# Side chains at the interface of a minibinder and a UPF0122 protein

The target was the UPF0122 protein H9684_11735 from Bacillota, possibly just one domain of it.

Target sequence: MEISLLFDFYGDMLTEKQRDVVELYYNDDLSLAEIAENAGITRQGVRDSIKRAEAQLLEMEDRLGLARRFRSVREGFEAIQAAAREIQELNARFGYSREIEQRVQTILDLSRQLSEE

The starting design was a 91-residue minibinder with three helices: MSDDDDDDFDEDDEEGGMTPAELREEIEELIRKLRRMLSKSPSSFFVNYIRSRVDSVEDGLSSDMDPSQLLKALRKLKRKLRLFKAFRARR

Predicted structure:
Amino acid sequence: MEISLLFDFYGDMLTEKQRDVVELYYNDDLSLAEIAENAGITRQGVRDSIKRAEAQLLEMEDRLGLARRFRSVREGFEAIQAAAREIQELNARFGYSREIEQRVQTILDLSRQLSEE
Amino acid sequence: MSDDDDDDFDEDDEEGGMTPAELREEIEELIRKLRRMLSKSPSSFFVNYIRSRVDSVEDGLSSDMDPSQLLKALRKLKRKLRLFKAFRARR
């Protein structure tokens, strides 16, 4: 689980100082030394603030699971599409049903729209 | 401090030196961008989540917000834009 993804979900739950440091480090790609200079604190202070923020982000994900659910939904679309294609192929080979084809095509159409974007 | 965005001072810009008007313009542009992207997407759990977060930021805006509050709103929108882009990224 990537910390930058967790920050995009939970960043509002961090303190303002933690949020600012994490933004600079993960999204602006500043080094610890550059962040320390910007914030007027030591490099160790920046490292400590990042470590605390990372621990809080991981704790929030442990409790709320939004990033896991987000990833599961994306992976689920891919799995649904694959399964629907298999059903479509089986229906074509082993006693075609128009009703099955209609339902499978609806599933594929919805999955395709989400996948193409 | 009235000229912190010009040639002689950037020190205030690093800590959010944009005017409220500039911040509001950025927020409005980002909301329009997100709305355009959302309108092209079929309804789904994730699309509805992002839409609700954009709605929440837009509904929370008031005419008397200071630059710090506006910057917080802008950063919320930027985080949601990154989530939306990550959802659509191919690997």
């Amino acid at each position: 689980m990537e910390i930058s993804l967790l920050f995009d979900f939970y960043g509002d739950m961090l303190t303002e100082k933690q949020r600012d440091v994490v933004e600079l480090y993960y999204n602006d790609d500043l080094s610890l030394a550059e962040i320390a200079e910007n914030a007027g604190i030591t490099r160790q202070g920046v490292r400590d603030s990042i470590k605390r923020a990372e621990a809080q982000l991981l704790e929030m994900e442990d409790r709320l699971g939004l990033a896991r659910r987000f990833r599961s939904v994306r992976e689920g679309f891919e799995a649904i599409q694959a399964a629907a294609r298999e059903i479509q192929e089986l229906n074509a080979r082993f006693g075609y049903s128009r009703e099955i084809e209609q339902r499978v095509q609806t599933i594929l159409d919805l999955s395709r729209q989400l996948s193409e974007e | 401090m009235s000229d912190d965005d010009d040639d002689d001072f950037d020190e205030d810009d690093e800590e959010g030196g944009m005017t409220p008007a500039e911040l509001r313009e950025e927020i409005e542009e980002l909301i329009r961008k997100l709305r355009r992207m959302l309108s092209k997407s079929p309804s789904s759990f994730f699309v509805n989540y992002i839409r609700s977060r954009v709605d929440s930021v837009e509904d929370g805006l008031s005419s008397d917000m200071d630059p710090s509050q506006l910057l917080k709103a802008l950063r919320k929108l930027k985080r949601k834009l990154r989530l939306f882009k990550a959802f659509r990224a191919r690997r």

The target's site was mostly helical. It combined an acidic stretch, including Glu2, Asp8, Asp12, Asp20 and Glu23, with the hydrophobic Phe9, Leu66 and Phe70, several arginines, and the C-terminus at Glu117. All structures and binding effects here are computed estimates that only experiments could confirm. Each mutant was built on the best design so far and compared with it.

## Binder helices 2 and 3

The starting design had no reliable pose on the target, so its residues could not be assigned contacts. The first mutant, P42Y+Y49L+R82T, changed a loop proline, a tyrosine in helix 2 and an arginine in helix 3. Predicted binding was reduced. The mutant had no reliable pose either, and a comparison between two such uncertain models carries little weight.

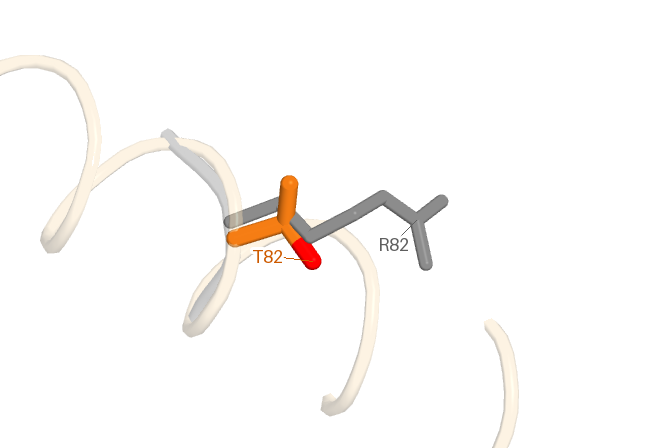
R82T, with no target residue near enough to draw; close-ups show old side chains in gray, new ones in orange and target residues in blue. Only one of the repeated predictions is pictured each time, with dashes for its possible hydrogen bonds; the discussion ignores those that don't recur across predictions.

F46L+R79K+R82S+R90F replaced an aromatic ring in helix 2, two arginines in helix 3 and another in the tail. The modelled interface deteriorated. Positive charge had been lost, which might matter for an acidic site, but no dependable pose supported that reading.

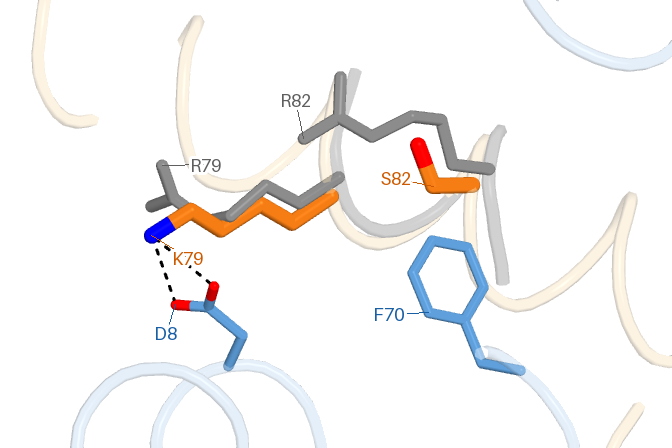
R79K and R82S in the superimposed designs, with target Asp8 and Phe70.

F87W+A89S enlarged the ring near the end of helix 3 and added a hydroxyl just beyond it. The pair lowered predicted binding, and the binder's placement remained too uncertain to say why.

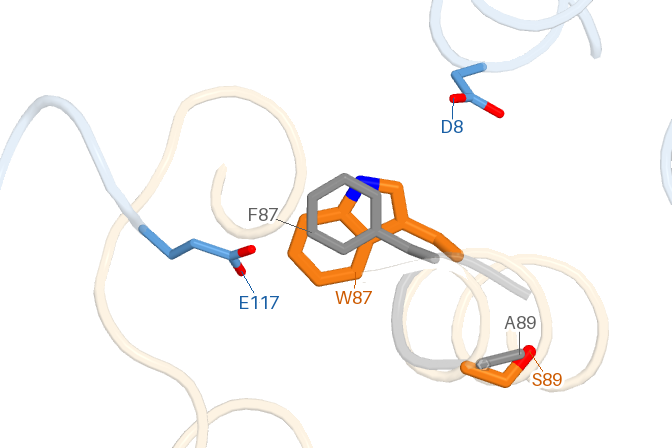
F87W and A89S in the superimposed designs, with target Asp8 and Glu117.

F46N+K76P+R79Y+L83I made helix 2 more polar and altered three positions along helix 3. Again the modelled interface deteriorated, with no trustworthy pose. Proline lacks the amide hydrogen that a helix needs, so Pro76 was a plausible liability, though only one of four candidates.

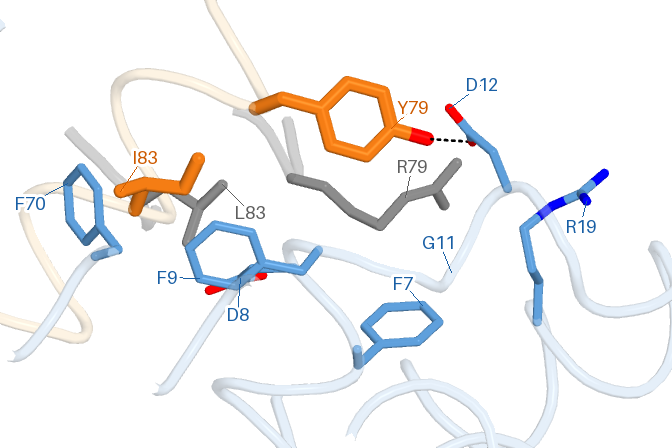
R79Y and L83I, with target Phe7, Asp8, Phe9, Gly11, Asp12, Arg19 and Phe70.

F46L+K80R kept a hydrophobic residue in helix 2 and a basic one in helix 3. Predicted binding was reduced, and there were no credible contacts to explain it.

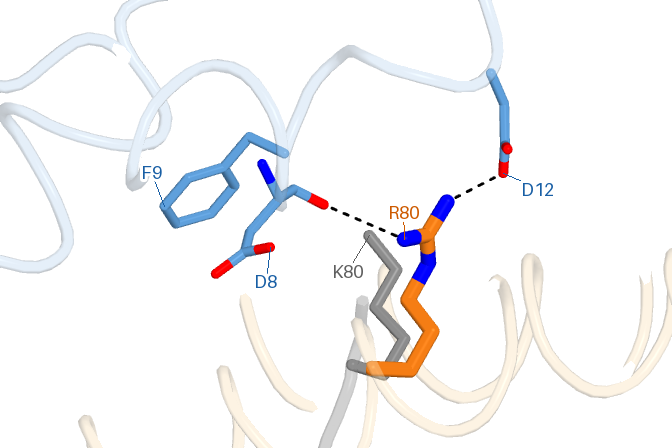
K80R, with target Asp8, Phe9 and Asp12.

## Helix 3 and the loop before helix 2

S44R+K76E+R82E+R88H added an arginine to the loop, reversed two charges in helix 3 and largely neutralized a third. This combination reduced predicted binding. Glutamates could be repelled by the target's acidic stretch, but the pose was too doubtful to show it.

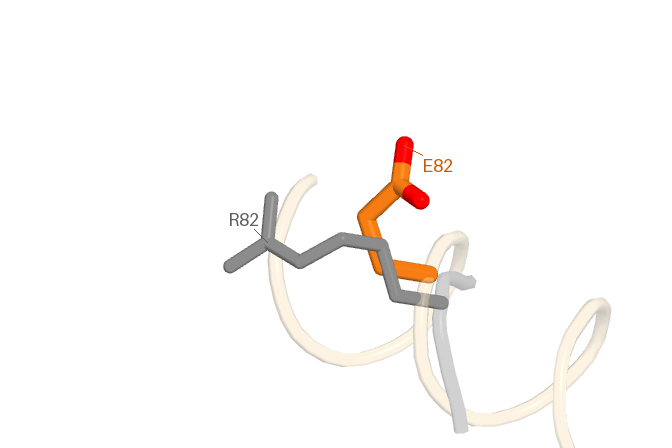
R82E in the superimposed designs, with no target residue in range.

S41D+F45S put an acid in the loop and removed a ring from the start of helix 2. The modelled interface deteriorated, and the unsettled pose offered no explanation.

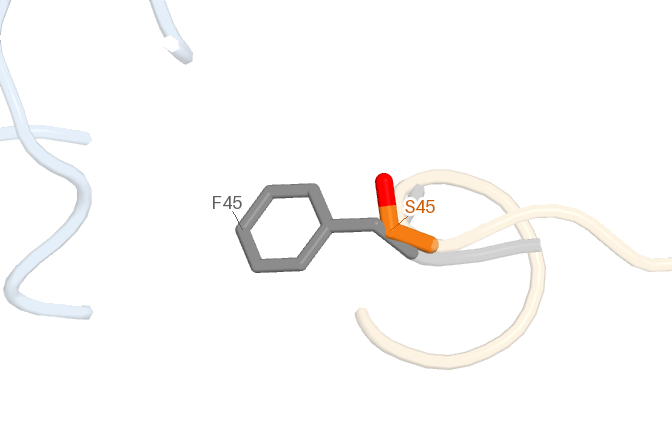
F45S in the superimposed designs, with no target residue close enough to show.

R79K+K80N+R82N+L83Q replaced two basic residues and a leucine in helix 3 with neutral amides, and swapped an arginine for lysine. Predicted binding fell, once more without a convincing pose.

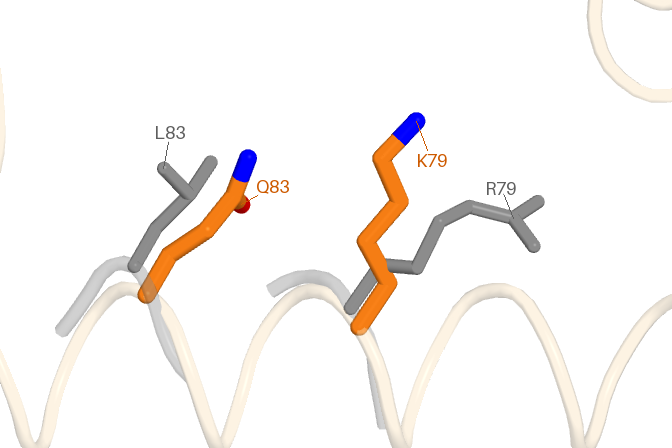
R79K and L83Q in the superimposed designs, with no target residue nearby.

K76S shortened a lysine in helix 3, still without assignable contacts, to a serine. The modelled interface improved, and this became the best design so far. The binder now had a defined pose, in which Ser76 made a hydrogen bond to target Asp12. Charge alone would not explain the gain, since lysine should also be attracted to aspartate. More likely, a short hydrogen-bond donor fitted where a long side chain did not. That would also be consistent with the earlier mutants carrying proline and glutamate here, as neither offers such a donor.

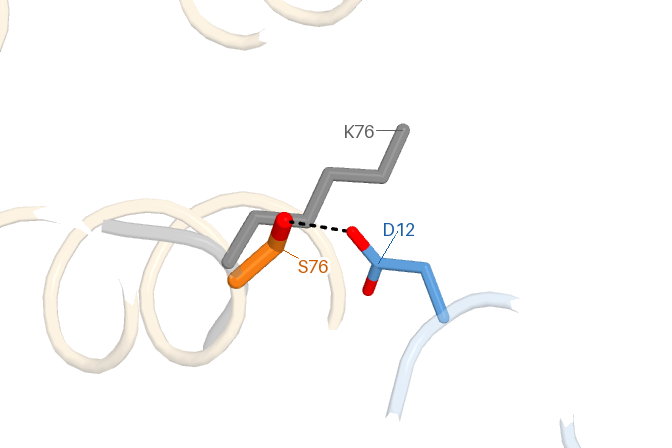
K76S, with target Asp12.

K40N+F45Q+L83R changed a residue in each helix. Lys40 had formed a salt bridge with target Glu117, Phe45 had rested against target Leu66, Arg69 and Phe70, and Leu83 had lain against target Asp8 and Phe9. Predicted binding was sharply reduced, and the pose was no longer reliable. Giving up a salt bridge while making two hydrophobic contact residues polar could account for this, although the separate costs were unknown.

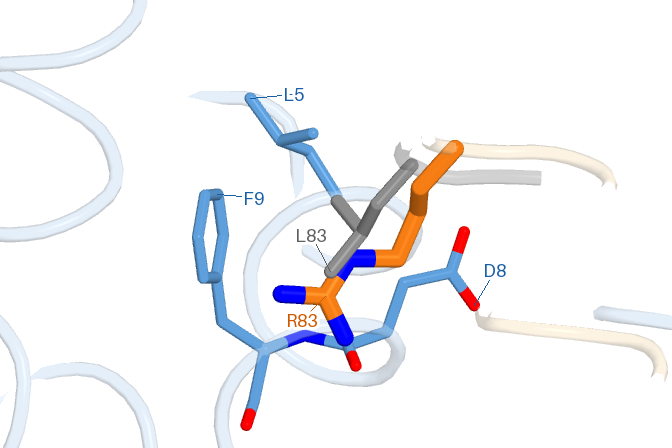
L83R laid onto the preceding pose, with target Leu5, Asp8 and Phe9.

## The target's N-terminal region

P42A+S68D+K80G+A86R changed the loop and three positions in helix 3. Pro42 had packed against target Leu114, and Lys80 had hydrogen-bonded to the backbone of target Asp8 and Phe9. Ser68 had only grazed target Glu16, as Ala86 had target Phe70 and Arg74. Predicted binding was improved, and all four substitutions were carried forward.

Arg86 reached the target's N-terminus, forming salt bridges with Glu2 and Asp8, hydrogen-bonding to Ser4 and packing against Leu5. Arginine suits such a spot because its aliphatic stem can cover a hydrophobic neighbour while its charged tip engages acids. Ala42 merely brushed target Gln113 and Glu116, and neither Asp68 nor Gly80 held a steady contact.

Elsewhere, binder Arg53 took over the backbone hydrogen bonds that Lys80 had made, and binder Arg79 settled against target Gly11. Binder Phe87 lost its contact with target Val73, and binder Arg88 came away from target Ser115 and Glu117. Arg86 looked the likeliest source of the gain, but it was never tested alone.

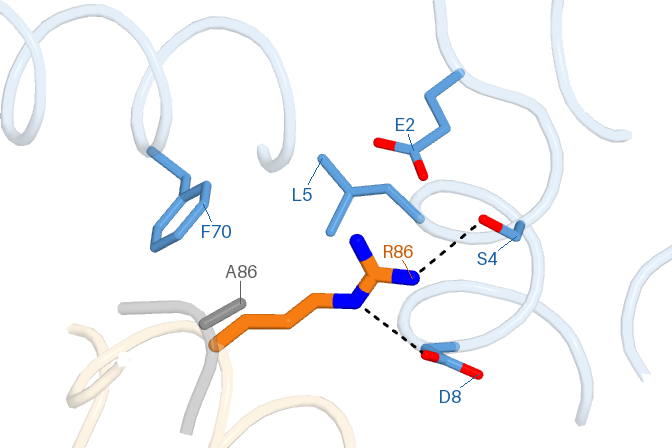
A86R, with target Glu2, Ser4, Leu5, Asp8 and Phe70.

K72Q+R88K changed two basic residues in helix 3. Lys72 had sat close to the like charge of target Arg19, while Arg88 had packed against target Glu116. The modelled interface improved, making this the best design so far. Gln72 lay against target Glu16 and hydrogen-bonded to target Arg19 and Asp20, whereas Lys88 made only a glancing contact with Glu116. A neutral amide can both donate and accept hydrogen bonds, which suits a surface of mixed charge. Relief of the repulsion was therefore a reasonable explanation, although the two substitutions were not separated.

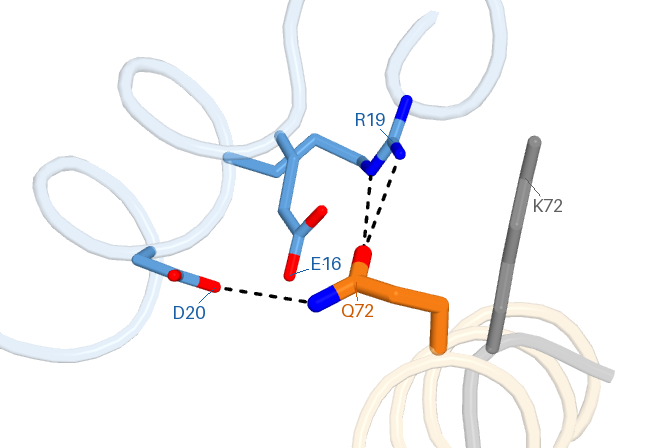
K72Q, with target Glu16, Arg19 and Asp20.

## The aromatic patch and the neighbouring acids

G16R+Y49F+F87W paired a change in the binder's N-terminal loop with two aromatic swaps. Gly16 had made no lasting contact. Tyr49 had packed against target Phe9 and Leu66 and hydrogen-bonded to the Phe9 backbone, and Phe87 had rested on target Phe70. The modelled interface deteriorated badly, leaving no dependable pose. The mutant had given up a hydroxyl, enlarged a ring and added a charge, and the contacts could not tell these effects apart.

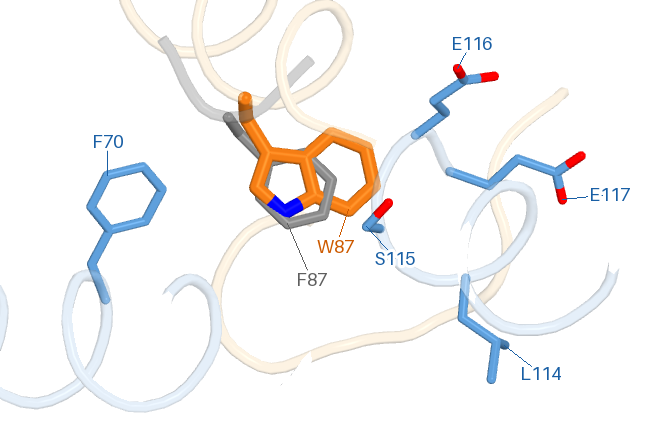
F87W laid onto the preceding pose, with target Phe70, Leu114, Ser115, Glu116 and Glu117.

F45W+F87W enlarged two rings at once. Phe45 had been lying against target Leu66 and Arg69, and Phe87 against target Phe70. Predicted binding dropped steeply, and the pose again became uncertain. Two indoles may have been more than this patch could accommodate, but that did not establish that either was unsuitable alone.

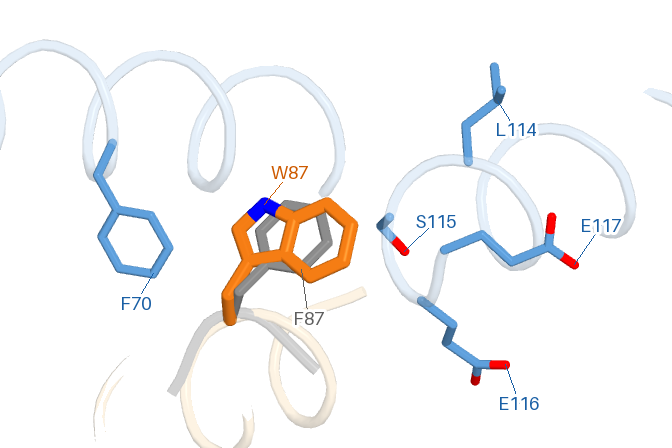
F87W from the double tryptophan mutant, laid onto the preceding pose with target Phe70 and Leu114 through Glu117.

F45I+R75I replaced the ring that covered target Leu66 and Arg69, along with an arginine that formed a salt bridge with target Asp20. Predicted binding was greatly reduced. Ile45 lay against target Glu117 instead, making a backbone-to-backbone hydrogen bond with it, and Ile75 hardly reached Asp20.

Binder Arg79 gained hydrogen bonds to the backbone of target Phe7 and Asp8 and moved away from target Arg19. However, binder Phe46 lost its packing on target Phe9, and the bond from binder Ser76 to target Asp12 disappeared. The binder had apparently shifted, and its new hydrogen bonds did not make up for the lost packing and charge pairing.

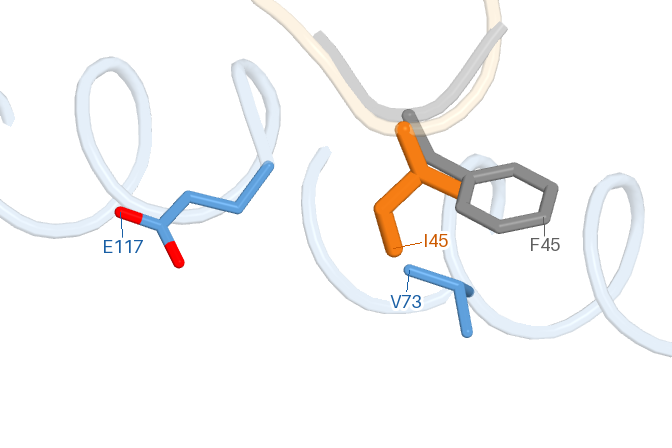
F45I in the superimposed designs, with target Val73 and Glu117.

R75D+R79Y+R82K changed three arginines along helix 3. Arg75 had paired with target Asp20. Arg79 had formed a salt bridge with target Asp12 and packed against target Phe7, Asp8 and Gly11, though near the like charge of target Arg19. Arg82 had lain against target Asp8, pairing with both it and target Glu23. The modelled interface deteriorated severely, and no reliable pose remained. Aspartate would face a like charge, tyrosine cannot form a salt bridge, and lysine bridges two acids less readily than arginine, so all three may have contributed.

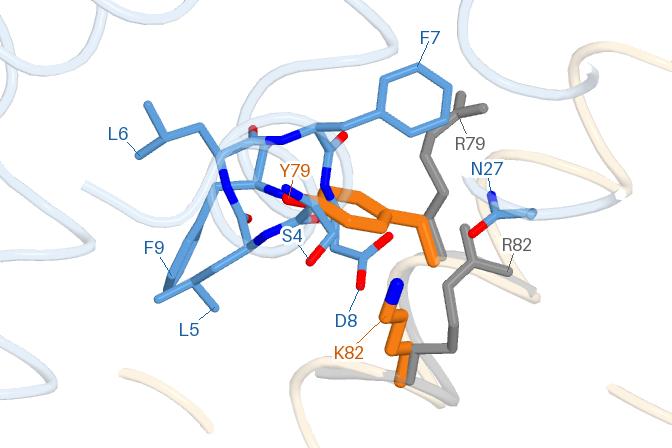
R79Y and R82K laid onto the preceding pose, with target Ser4 through Phe9 and Asn27.

F46I+Y49F+F87W altered three aromatic residues. Phe46 had packed against target Phe9, Arg69 and Phe70. Tyr49 had contacted target Phe9 and Leu66, with its hydrogen bond to the Phe9 backbone, and Phe87 had touched target Phe70. Predicted binding was improved, and the three substitutions were kept.

Ile46 still touched Phe9 and Phe70, though no longer Arg69. Phe49 kept the tyrosine's packing without its hydrogen bond, and Trp87 spanned target Phe70 and Arg74. Binder Phe45 moved from target Leu66 to Phe70, and binder Lys88 now packed against target Glu116 and Glu117.

The same Y49F+F87W pair had accompanied a large predicted loss when combined with G16R, so its effect depended on context. The smaller Ile46 may have allowed the rings to repack, or Arg16 may have caused the earlier loss. These mutants could not distinguish the two possibilities.

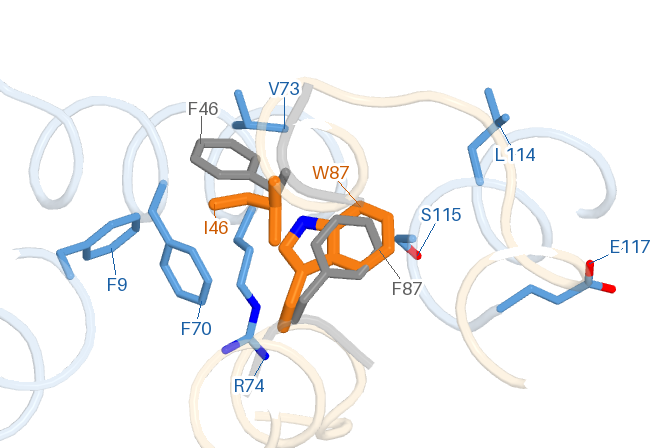
F87W and F46I, with target Phe9, Phe70, Val73, Arg74, Leu114, Ser115 and Glu117.

## The whole interface

The best design overall carried P42A+F46I+Y49F+S68D+K72Q+K76S+K80G+A86R+F87W+R88K. Its predicted binding was far better than that of the starting design, and its interface was modelled with confidence.

Final sequence: MSDDDDDDFDEDDEEGGMTPAELREEIEELIRKLRRMLSKSASSFIVNFIRSRVDSVEDGLSSDMDPDQLLQALRSLKRGLRLFKRWKARR

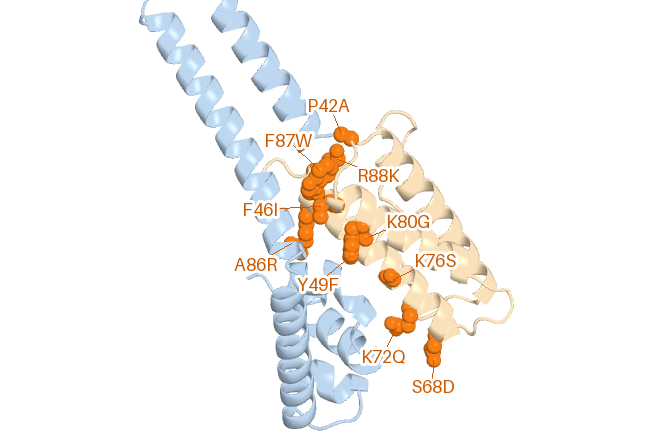
The final complex, with the target in pale blue, the binder in pale orange and the side chains that differ from the start as orange spheres.

The predictions favored a row of binder arginines along the target's acidic stretch: Arg75 opposite Asp20, Arg79 and Arg53 at Asp12, Arg82 between Asp8 and Glu23, and Arg86 at Glu2 and Asp8. Among them, they favored neutral polar side chains, with a short serine at binder position 76 for target Asp12 and a glutamine at 72 beside target Arg19. Only the serine was tested alone.

Over target Phe9, Leu66 and Phe70, the models favored a hydrophobic cluster of binder Phe45, Ile46, Phe49, Leu83 and Trp87. Trp87 was favored only in the combination that included Ile46 and Phe49. At the edge, binder Ser41 and Lys88 hydrogen-bonded to the backbone of target Glu117.

The predictions argued against replacing binder Phe45 or Leu83, against disturbing the arginines at 75, 79 and 82, and against a lysine facing target Arg19, although all of this evidence came from combined substitutions. Binder Asp68 ended up near the like charge of target Glu16, so its presence in the best design is no evidence that an acid is favored there.